# Designing a minibinder for a DUF695 protein

The target is a DUF695 domain-containing protein from Spirosomataceae.

Target sequence: MNESYYPFGQPQIQYRYDFVSISREKEVLKRVLFTLTDTEQVYNLALLDVLPNGDVSDITETKNKDMRVVLATVVRIIVDFLNKNPQVIVLFQGSDEKRQRLYRIVINREIETVLEQFRIFGSIDDEIEPFIANRPYDFFLIIKR

Starting binder sequence: MKERRYRVTRRDLNEETGEWRVREFTMTAEQLRTFRRLLKAMFEYEFDENGEYGANPDGTQRLEVVELQ

The predicted pose of the binder on its target:
């Protein structure tokens, strides 16, 4: 286990995962949604905060030092989704450049363990290539081997 | 020219049961071009000359494309 992560429950809706993160000793409910794109079998991942009133925010408010743990949890959720749906492609990206860098760090740490059975790619200017840790990808793609 | 449409059939072998899972989709030309590009880049599909048949290297996944009227 190369990165700490938060425990998450089994999906309550086939394409929705919820988990609780801790930020400045507050519990924040996070939601990961897999939404079918314009291309069949290609799903986009959205990481959301679930607000106290039940509304969701697509702008992740990570105001603390637990961002790596949140993103590691998301990676493990992607793994679970792909194990249950081995033919699909998952697209994901950080909401800003900092989160993109953190995804690269988390992916690189997990690639020989949790991600061993998966192929990870990055895209730059519509070109897809196998993941390389120090490349500034626009978004990431992942499939099960 | 109106938007061309394609019937796309994807077949995946369930290696545990030996059964083929068949899924059928309707795509525009642009959607299909994107889908084939993803299958080539990520699943290593190879397609025939006309792009009407494709498969991954071990043949456990297959794609068939038929142009619709």
């Amino acid at each position: 286990m190369n990165e700490s992560y938060y425990p998450f429950g089994q999906p309550q809706i086939q394409y929705r995962y919820d988990f609780v993160s801790i930020s400045r000793e507050k519990e924040v409910l996070k939601r990961v949604l897999f939404t079918l794109t314009d291309t069949e079998q290609v799903y986009n991942l959205a990481l959301l905060d679930v607000l106290p009133n039940g509304d969701v925010s697509d702008i992740t408010e990570t105001k603390n030092k637990d961002m790596r743990v949140v993103l590691a949890t998301v990676v493990r959720i992607i793994v679970d989704f792909l194990n249950k749906n081995p033919q699909v492609i998952v697209l994901f990206q950080g909401s800003d450049e900092k989160r993109q860098r953190l995804y690269r760090i988390v992916i690189n740490r997990e690639i020989e363990t949790v991600l061993e059975q998966f192929r990870i790619f990055g895209s730059i200017d519509d070109e897809i290539e196998p993941f390389i840790a120090n490349r500034p990808y626009d978004f990431f793609l992942i499939i099960k081997r | 020219m109106k938007e061309r449409r394609y019937r796309v059939t994807r077949r995946d072998l369930n290696e545990e049961t030996g059964e083929w899972r068949v899924r059928e989709f309707t795509m525009t030309a642009e959607q299909l071009r994107t889908f084939r590009r993803l299958l080539k880049a990520m699943f290593e599909y190879e397609f025939d000359e006309n792009g009407e048949y494709g498969a991954n290297p071990d043949g456990t996944q297959r794609l068939e494309v038929v142009e619709l009227q």

All structures and binding effects here are computed rather than measured, so they may be mistaken.

## The binder's first helix and second strand

What happens on changing the binder's methionine 42 to leucine, at a helix position that rests against the target's Ile89, Phe121, Leu141 and Ile143?

The mutant is a better predicted binder and becomes the running best. Leu42 keeps those contacts, and its backbone forms a hydrogen bond to target Arg119. Leucine is less flexible than methionine, so it may settle into this hydrophobic patch at a lower cost.

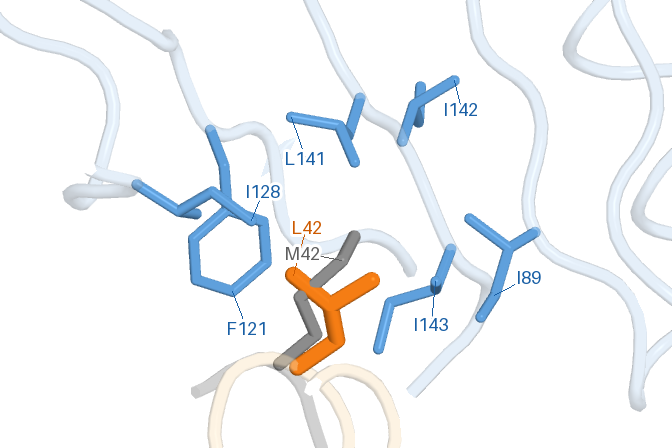
Methionine 42 to leucine, with the old side chain in gray, the new one in orange, and target residues including Ile89, Phe121, Leu141 and Ile143 in blue. Here and below, any dashes link polar atoms that lie close in one sampled model; only those that persist from model to model count as bonds in the text.

Next door, the binder's Phe43 lies against target Ile89 and Ile143. How does phenylalanine 43 to glutamine fare?

The modelled interface deteriorates, so Phe43 stays. The binder docks differently, with Gln43 touching target Ile128 and hydrogen bonding to the backbone of Asp126. A polar amide is probably a poor partner for the isoleucines that the ring covered.

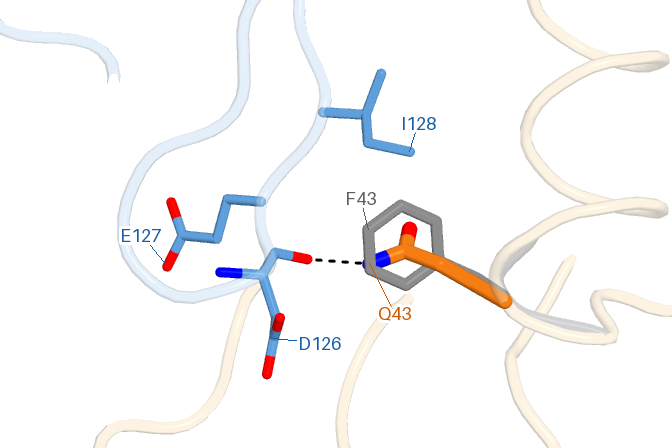
Phenylalanine 43 to glutamine, superimposed beside target Asp126, Glu127 and Ile128.

On the binder's second strand, Arg23 only grazes target Gln87. What does arginine 23 to tyrosine do?

This mutant is predicted to bind better, and the edit joins Leu42 in the running best. Tyr23 now lies against Gln87, suggesting that a flat ring offers this target loop a steadier surface than a mobile arginine does.

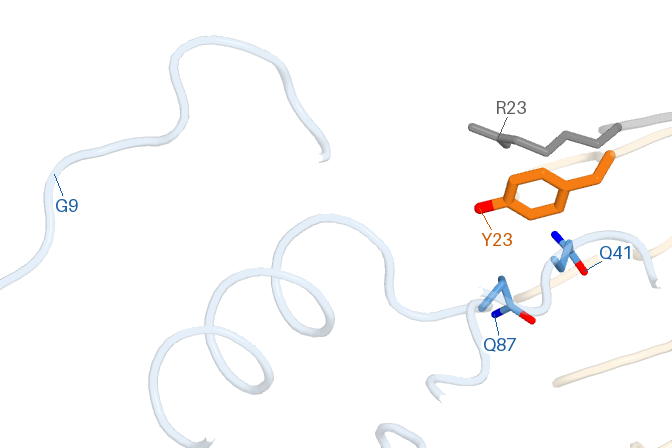
Arginine 23 to tyrosine, with target Gly9, Gln41 and Gln87.

Further along that strand, Phe25 sits against target Glu40 and Gln41. What follows from phenylalanine 25 to isoleucine?

The modelled interaction gets much weaker. Ile25 reaches both residues, but the binder's Met27 loses its contact with Glu40. Isoleucine branches right beside the backbone, which may alter how the strand meets the target's loop.

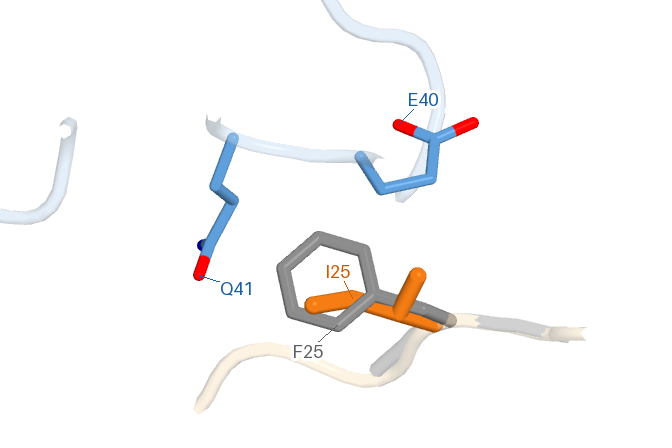
Phenylalanine 25 to isoleucine, overlaid near target Glu40 and Gln41.

In the running best, Leu42 contacts target Ile89, Phe121 and Ile143, and its backbone bonds to Arg119. What about leucine 42 to tryptophan?

It is a far poorer predicted binder, and Leu42 is retained. The mutant cannot be placed reliably on the target, so its contacts are unknown. The double ring may simply be too large for the space.

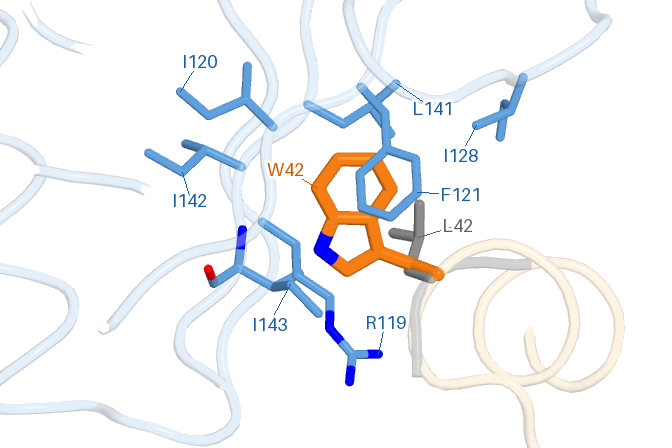
Leucine 42 to tryptophan, overlaid among target residues including Arg119, Phe121, Leu141 and Ile143.

How does the binder respond to phenylalanine 25 to leucine, again replacing the ring that meets target Glu40 and Gln41?

Predicted binding is about the same, and the running best keeps Phe25. Leu25 touches both target residues, so an aromatic ring seems dispensable. Leucine branches one carbon further out than isoleucine, as phenylalanine does, which suggests that shape matters here.

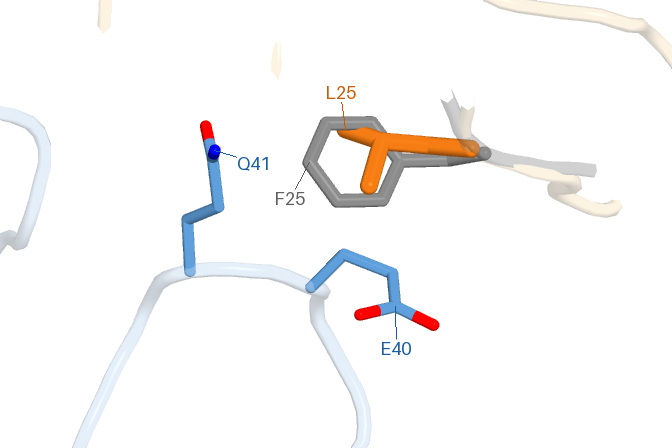
Phenylalanine 25 to leucine, with target Glu40 and Gln41.

And what of phenylalanine 25 to alanine, at the same contact with target Glu40 and Gln41?

The modelled interface deteriorates sharply. Ala25 touches Glu40 but no longer Gln41, which the binder's Phe35 now contacts. A lone methyl group probably covers too little of the loop.

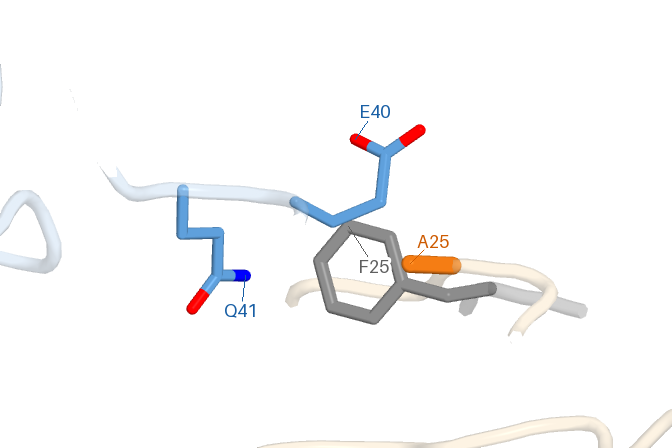
Phenylalanine 25 to alanine, beside target Glu40 and Gln41.

What if the ring facing target Glu40 and Gln41 gives way to a positive charge, through phenylalanine 25 to arginine?

The mutant is predicted to bind far worse, leaving Phe25 in place. Arg25 lies against Glu40 and forms a salt bridge with it, but the Gln41 contact is gone. A charge pair competing with water may not make up for the lost nonpolar surface.

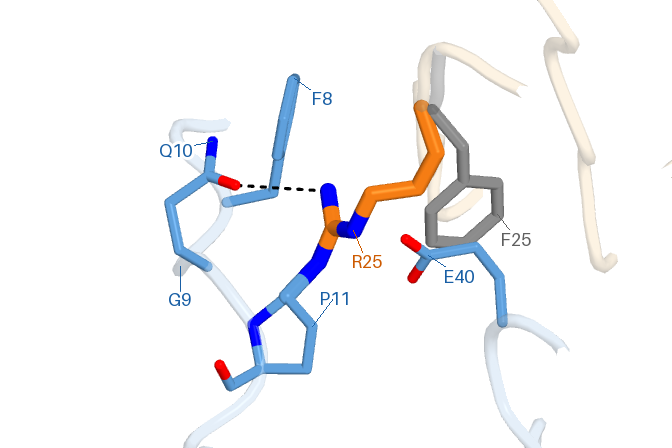
Phenylalanine 25 to arginine, superimposed near target Phe8, Gly9, Gln10, Pro11 and Glu40.

The binder's Thr34, in the first helix, just brushes target Thr39. What is the effect of threonine 34 to serine?

The modelled interaction gets weaker, and the edit is dropped. Ser34 has no lasting target contact, although binder Arg37 gains a hydrogen bond to the backbone of target Asp126. These contacts do not clearly explain the decline.

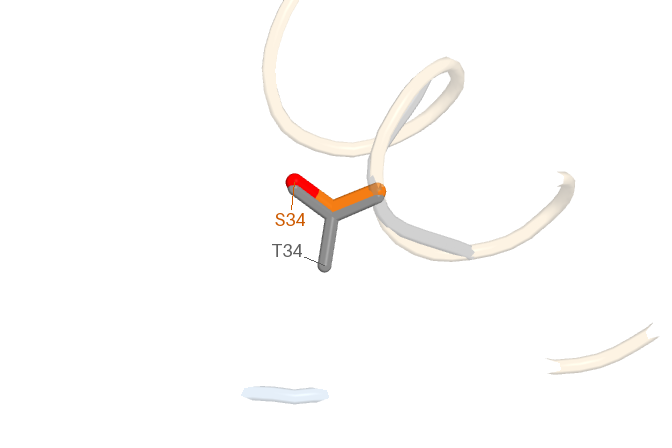
Threonine 34 to serine in overlay, with no target residue near enough to be drawn.

Binder position 42 meets target Ile89, Phe121 and Ile143 with its side chain and Arg119 with its backbone. How does leucine 42 to histidine turn out?

The result is a much poorer predicted binder, so leucine stays. As with tryptophan, no trustworthy docked arrangement emerges. Burying histidine's polar nitrogens among hydrophobic side chains, without hydrogen bond partners, is likely to be costly.

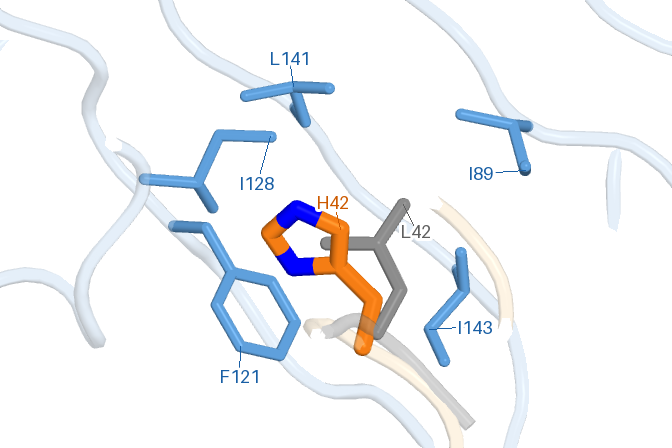
Leucine 42 to histidine, overlaid among target Ile89, Phe121, Ile128, Leu141 and Ile143.

## The strands facing the target's Gln87 loop

On the binder's first strand, Asp12 makes only glancing contact with target Pro86 and Gln87. What comes of aspartate 12 to histidine?

The modelled interface improves, and the running best now carries His12 along with Tyr23 and Leu42. His12 rests against both loop residues. Its ring probably gives the proline and glutamine a broader surface than a short, strongly hydrated carboxylate can.

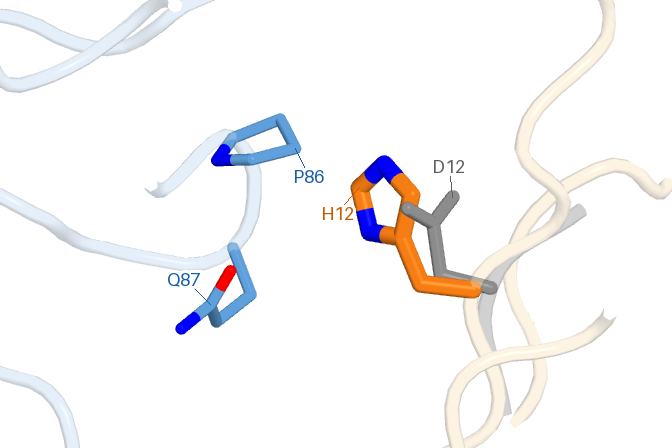
Aspartate 12 to histidine, with target Pro86 and Gln87.

Nearby, binder Arg10 hydrogen bonds to target Gln41 and to the backbone of Gln87, while also lying against Gln87. What does arginine 10 to proline bring?

This mutant is predicted to bind much worse. Pro10 makes no consistent contact, and the binder sits differently on the target. Proline cannot donate the hydrogen bonds that linked the two target loops, and it may also distort the strand.

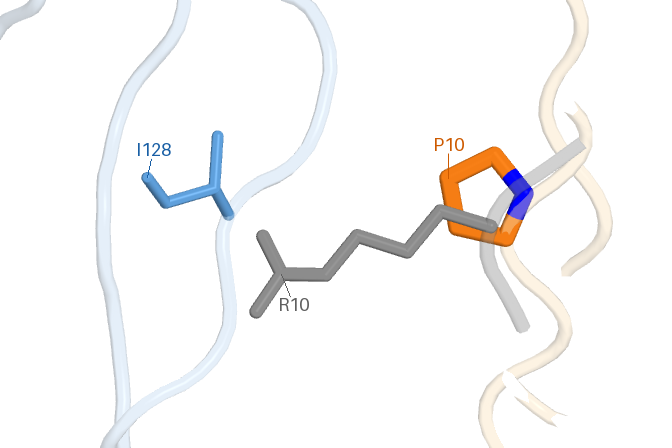
Arginine 10 to proline, superimposed near target Ile128.

How about arginine 10 to phenylalanine, which puts a ring in place of the side chain bonded to target Gln41 and Gln87?

Here too the modelled interaction gets far weaker, and Arg10 remains. The binder again adopts another placement, with Phe10 against target Ile128. Since phenylalanine generally suits strands, the likelier problem shared by both mutants is the loss of arginine's hydrogen bonds.

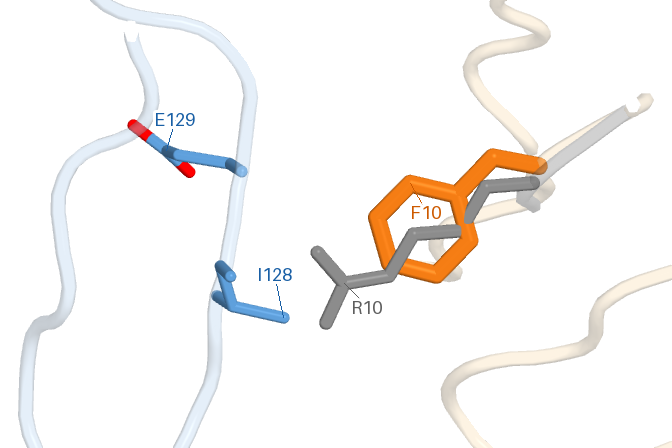
Arginine 10 to phenylalanine, overlaid beside target Ile128 and Glu129.

In the running best, Tyr23 both leans on target Gln87 and hydrogen bonds to it. Where does tyrosine 23 to glutamine lead?

It leads to a far poorer predicted binder, so Tyr23 is kept. Gln23 still touches Gln87 but bonds to target Gln41 instead, while binder Arg21 picks up a hydrogen bond to Gln87. These new bonds apparently cannot replace a rigid ring that supplies both surface and a well-placed hydroxyl.

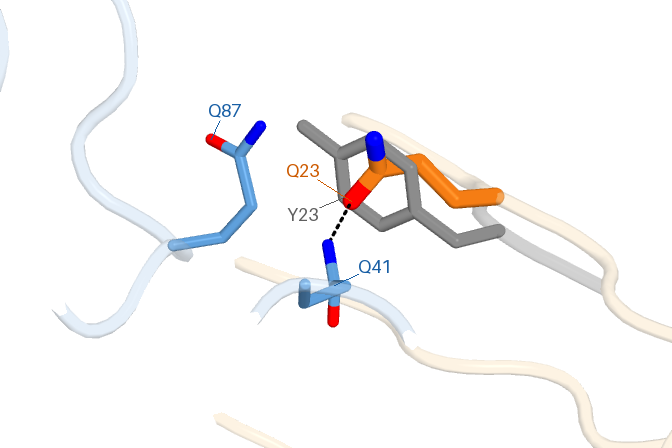
Tyrosine 23 to glutamine, with target Gln41 and Gln87.

Arg21, on the binder's second strand, skims target Lys84, Pro86 and Gln87. What happens with arginine 21 to valine?

The modelled interaction is essentially unchanged, and the edit is not carried forward. Val21 has no persistent contact with the target, which suggests that the arginine's light touches contribute little.

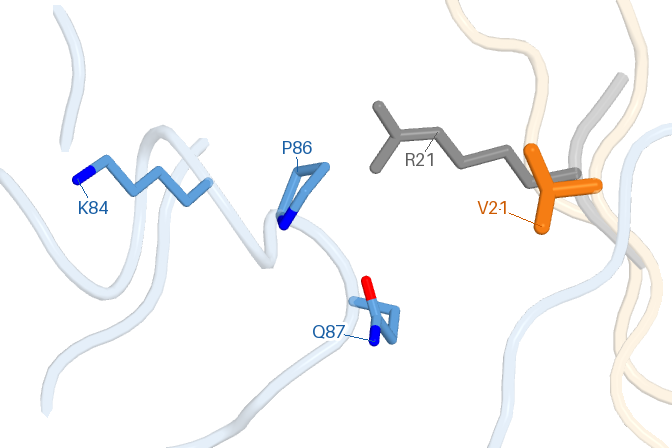
Arginine 21 to valine, near target Lys84, Pro86 and Gln87.

## The binder's first helix and fourth strand

The binder's Leu38 reaches from the helix to target Ile89. How does leucine 38 to valine compare?

It is predicted to bind worse, and Leu38 stays. Val38 scarcely reaches Ile89, though binder Phe35 gains a contact with target Glu40. Valine is probably too short for this gap, and it is also less favorable in a helix.

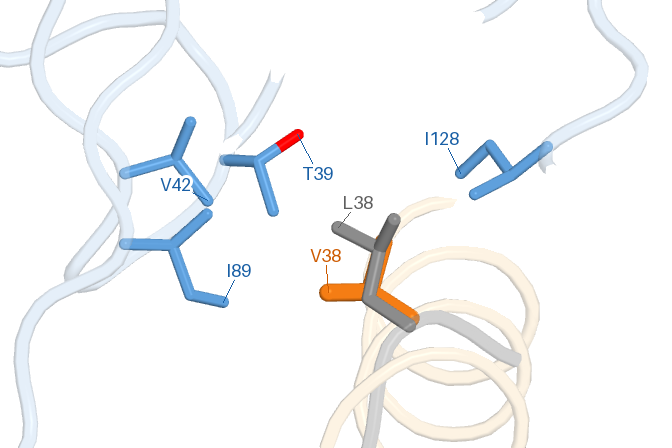
Leucine 38 to valine, with target Thr39, Val42, Ile89 and Ile128.

One helical turn away, Phe35 of the running best rests on target Gln41. What results from phenylalanine 35 to tyrosine?

The modelled interface deteriorates greatly, and the edit is set aside. Tyr35 meets target Thr39 instead, and binder Arg10 loses its hydrogen bond to Gln41. Elsewhere, binder Gln31 gains a bond to the backbone of target Asp38, and binder Leu42 reaches target Leu141. Making room for the hydroxyl may shift the interface at the expense of the Arg10 bond.

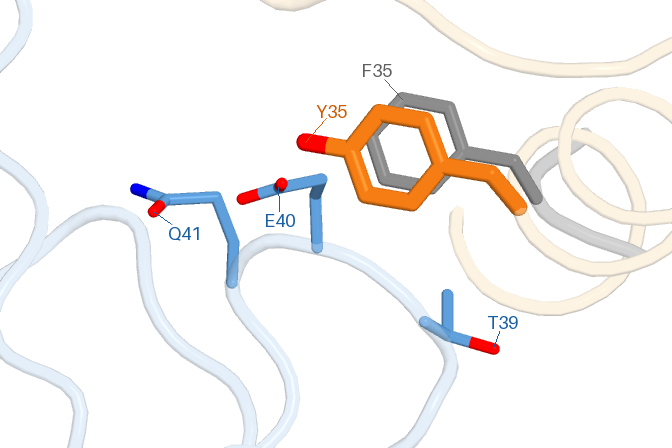
Phenylalanine 35 to tyrosine, beside target Thr39, Glu40 and Gln41.

What does leucine 42 to phenylalanine do, where the binder meets target Ile89, Phe121 and Ile143 and bonds through its backbone to Arg119?

The mutant is a poorer predicted binder, and Leu42 remains. Phe42 keeps all those interactions and adds target Ile128 and Leu141, while binder Phe35 touches target Glu40. The contacts alone do not account for the outcome, though the larger ring may crowd the patch, in keeping with the tryptophan result.

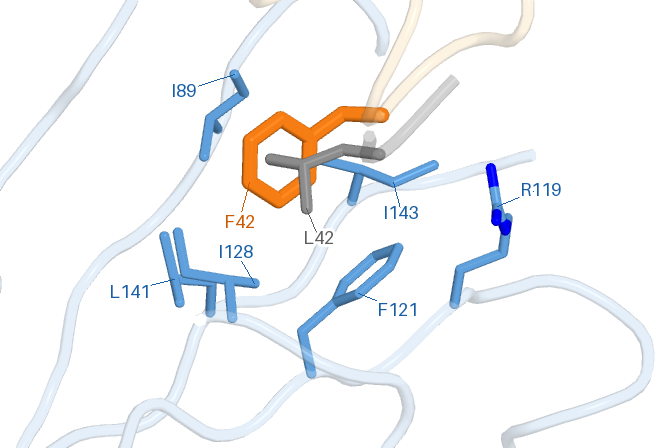
Leucine 42 to phenylalanine, among target Ile89, Arg119, Phe121, Ile128, Leu141 and Ile143.

Gln61, on the binder's fourth strand, has no regular partner on the target. What is the effect of glutamine 61 to glutamate?

The modelled interaction gets weaker, so Gln61 is retained. Glu61 finds no stable partner either, and binder His12 loses its contact with target Pro86. The added charge may act indirectly, but the contacts do not show how.

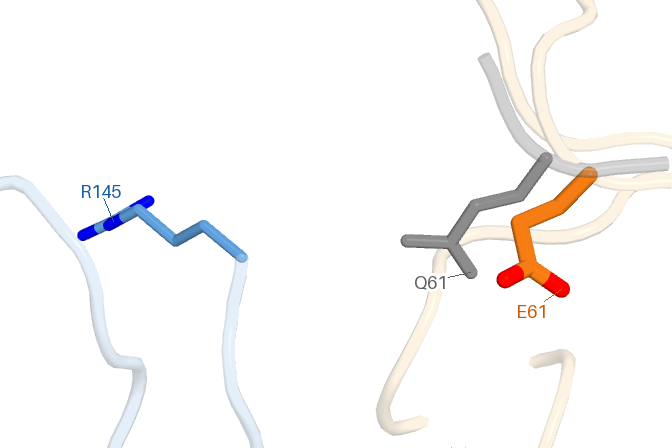
Glutamine 61 to glutamate, with target Arg145.

## The whole interface

The best design overall combines methionine 42 to leucine, arginine 23 to tyrosine and aspartate 12 to histidine. It is a far better predicted binder than the starting design, and its interface is modelled with confidence.

Final binder sequence: MKERRYRVTRRHLNEETGEWRVYEFTMTAEQLRTFRRLLKALFEYEFDENGEYGANPDGTQRLEVVELQ

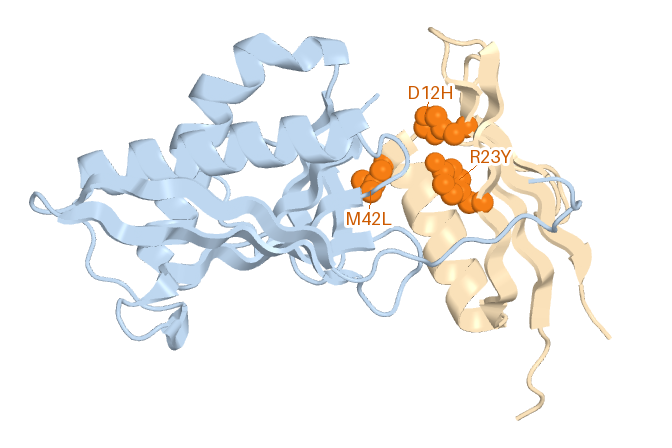
The final complex, with the target in pale blue, the binder in pale orange and the side chains that differ from the start as orange spheres.

What, then, does this target want from a binder?

Against the hydrophobic patch of target Ile89, Phe121 and Ile143, the predictions favor a helix presenting Leu38, Leu42 and Phe43. Fit seems to matter more than bulk, since leucine at 42 outranks methionine and every ring tried. Beside the patch, binder Glu44 forms a salt bridge with target Arg119, although no mutant tests its value.

At the target's loops around Gln41 and Gln87, the predictions favor an arginine at binder position 10 to hydrogen bond to both, with the rings of His12 and Tyr23 against Gln87. Target Glu40 and Gln41 are best matched by phenylalanine or leucine at binder position 25, with binder Phe35 and the untested Met27 alongside. Binder position 21 accepts either arginine or valine.

The predictions argue against polar side chains at binder positions 42 and 43, large rings at 42, a shorter side chain at 38, and isoleucine, alanine or arginine at 25. They also disfavor giving up Arg10 or the Tyr23 ring, or adding a hydroxyl to Phe35. Even Thr34 and Gln61, which have little or no contact with the target, are preferred to their close relatives serine and glutamate.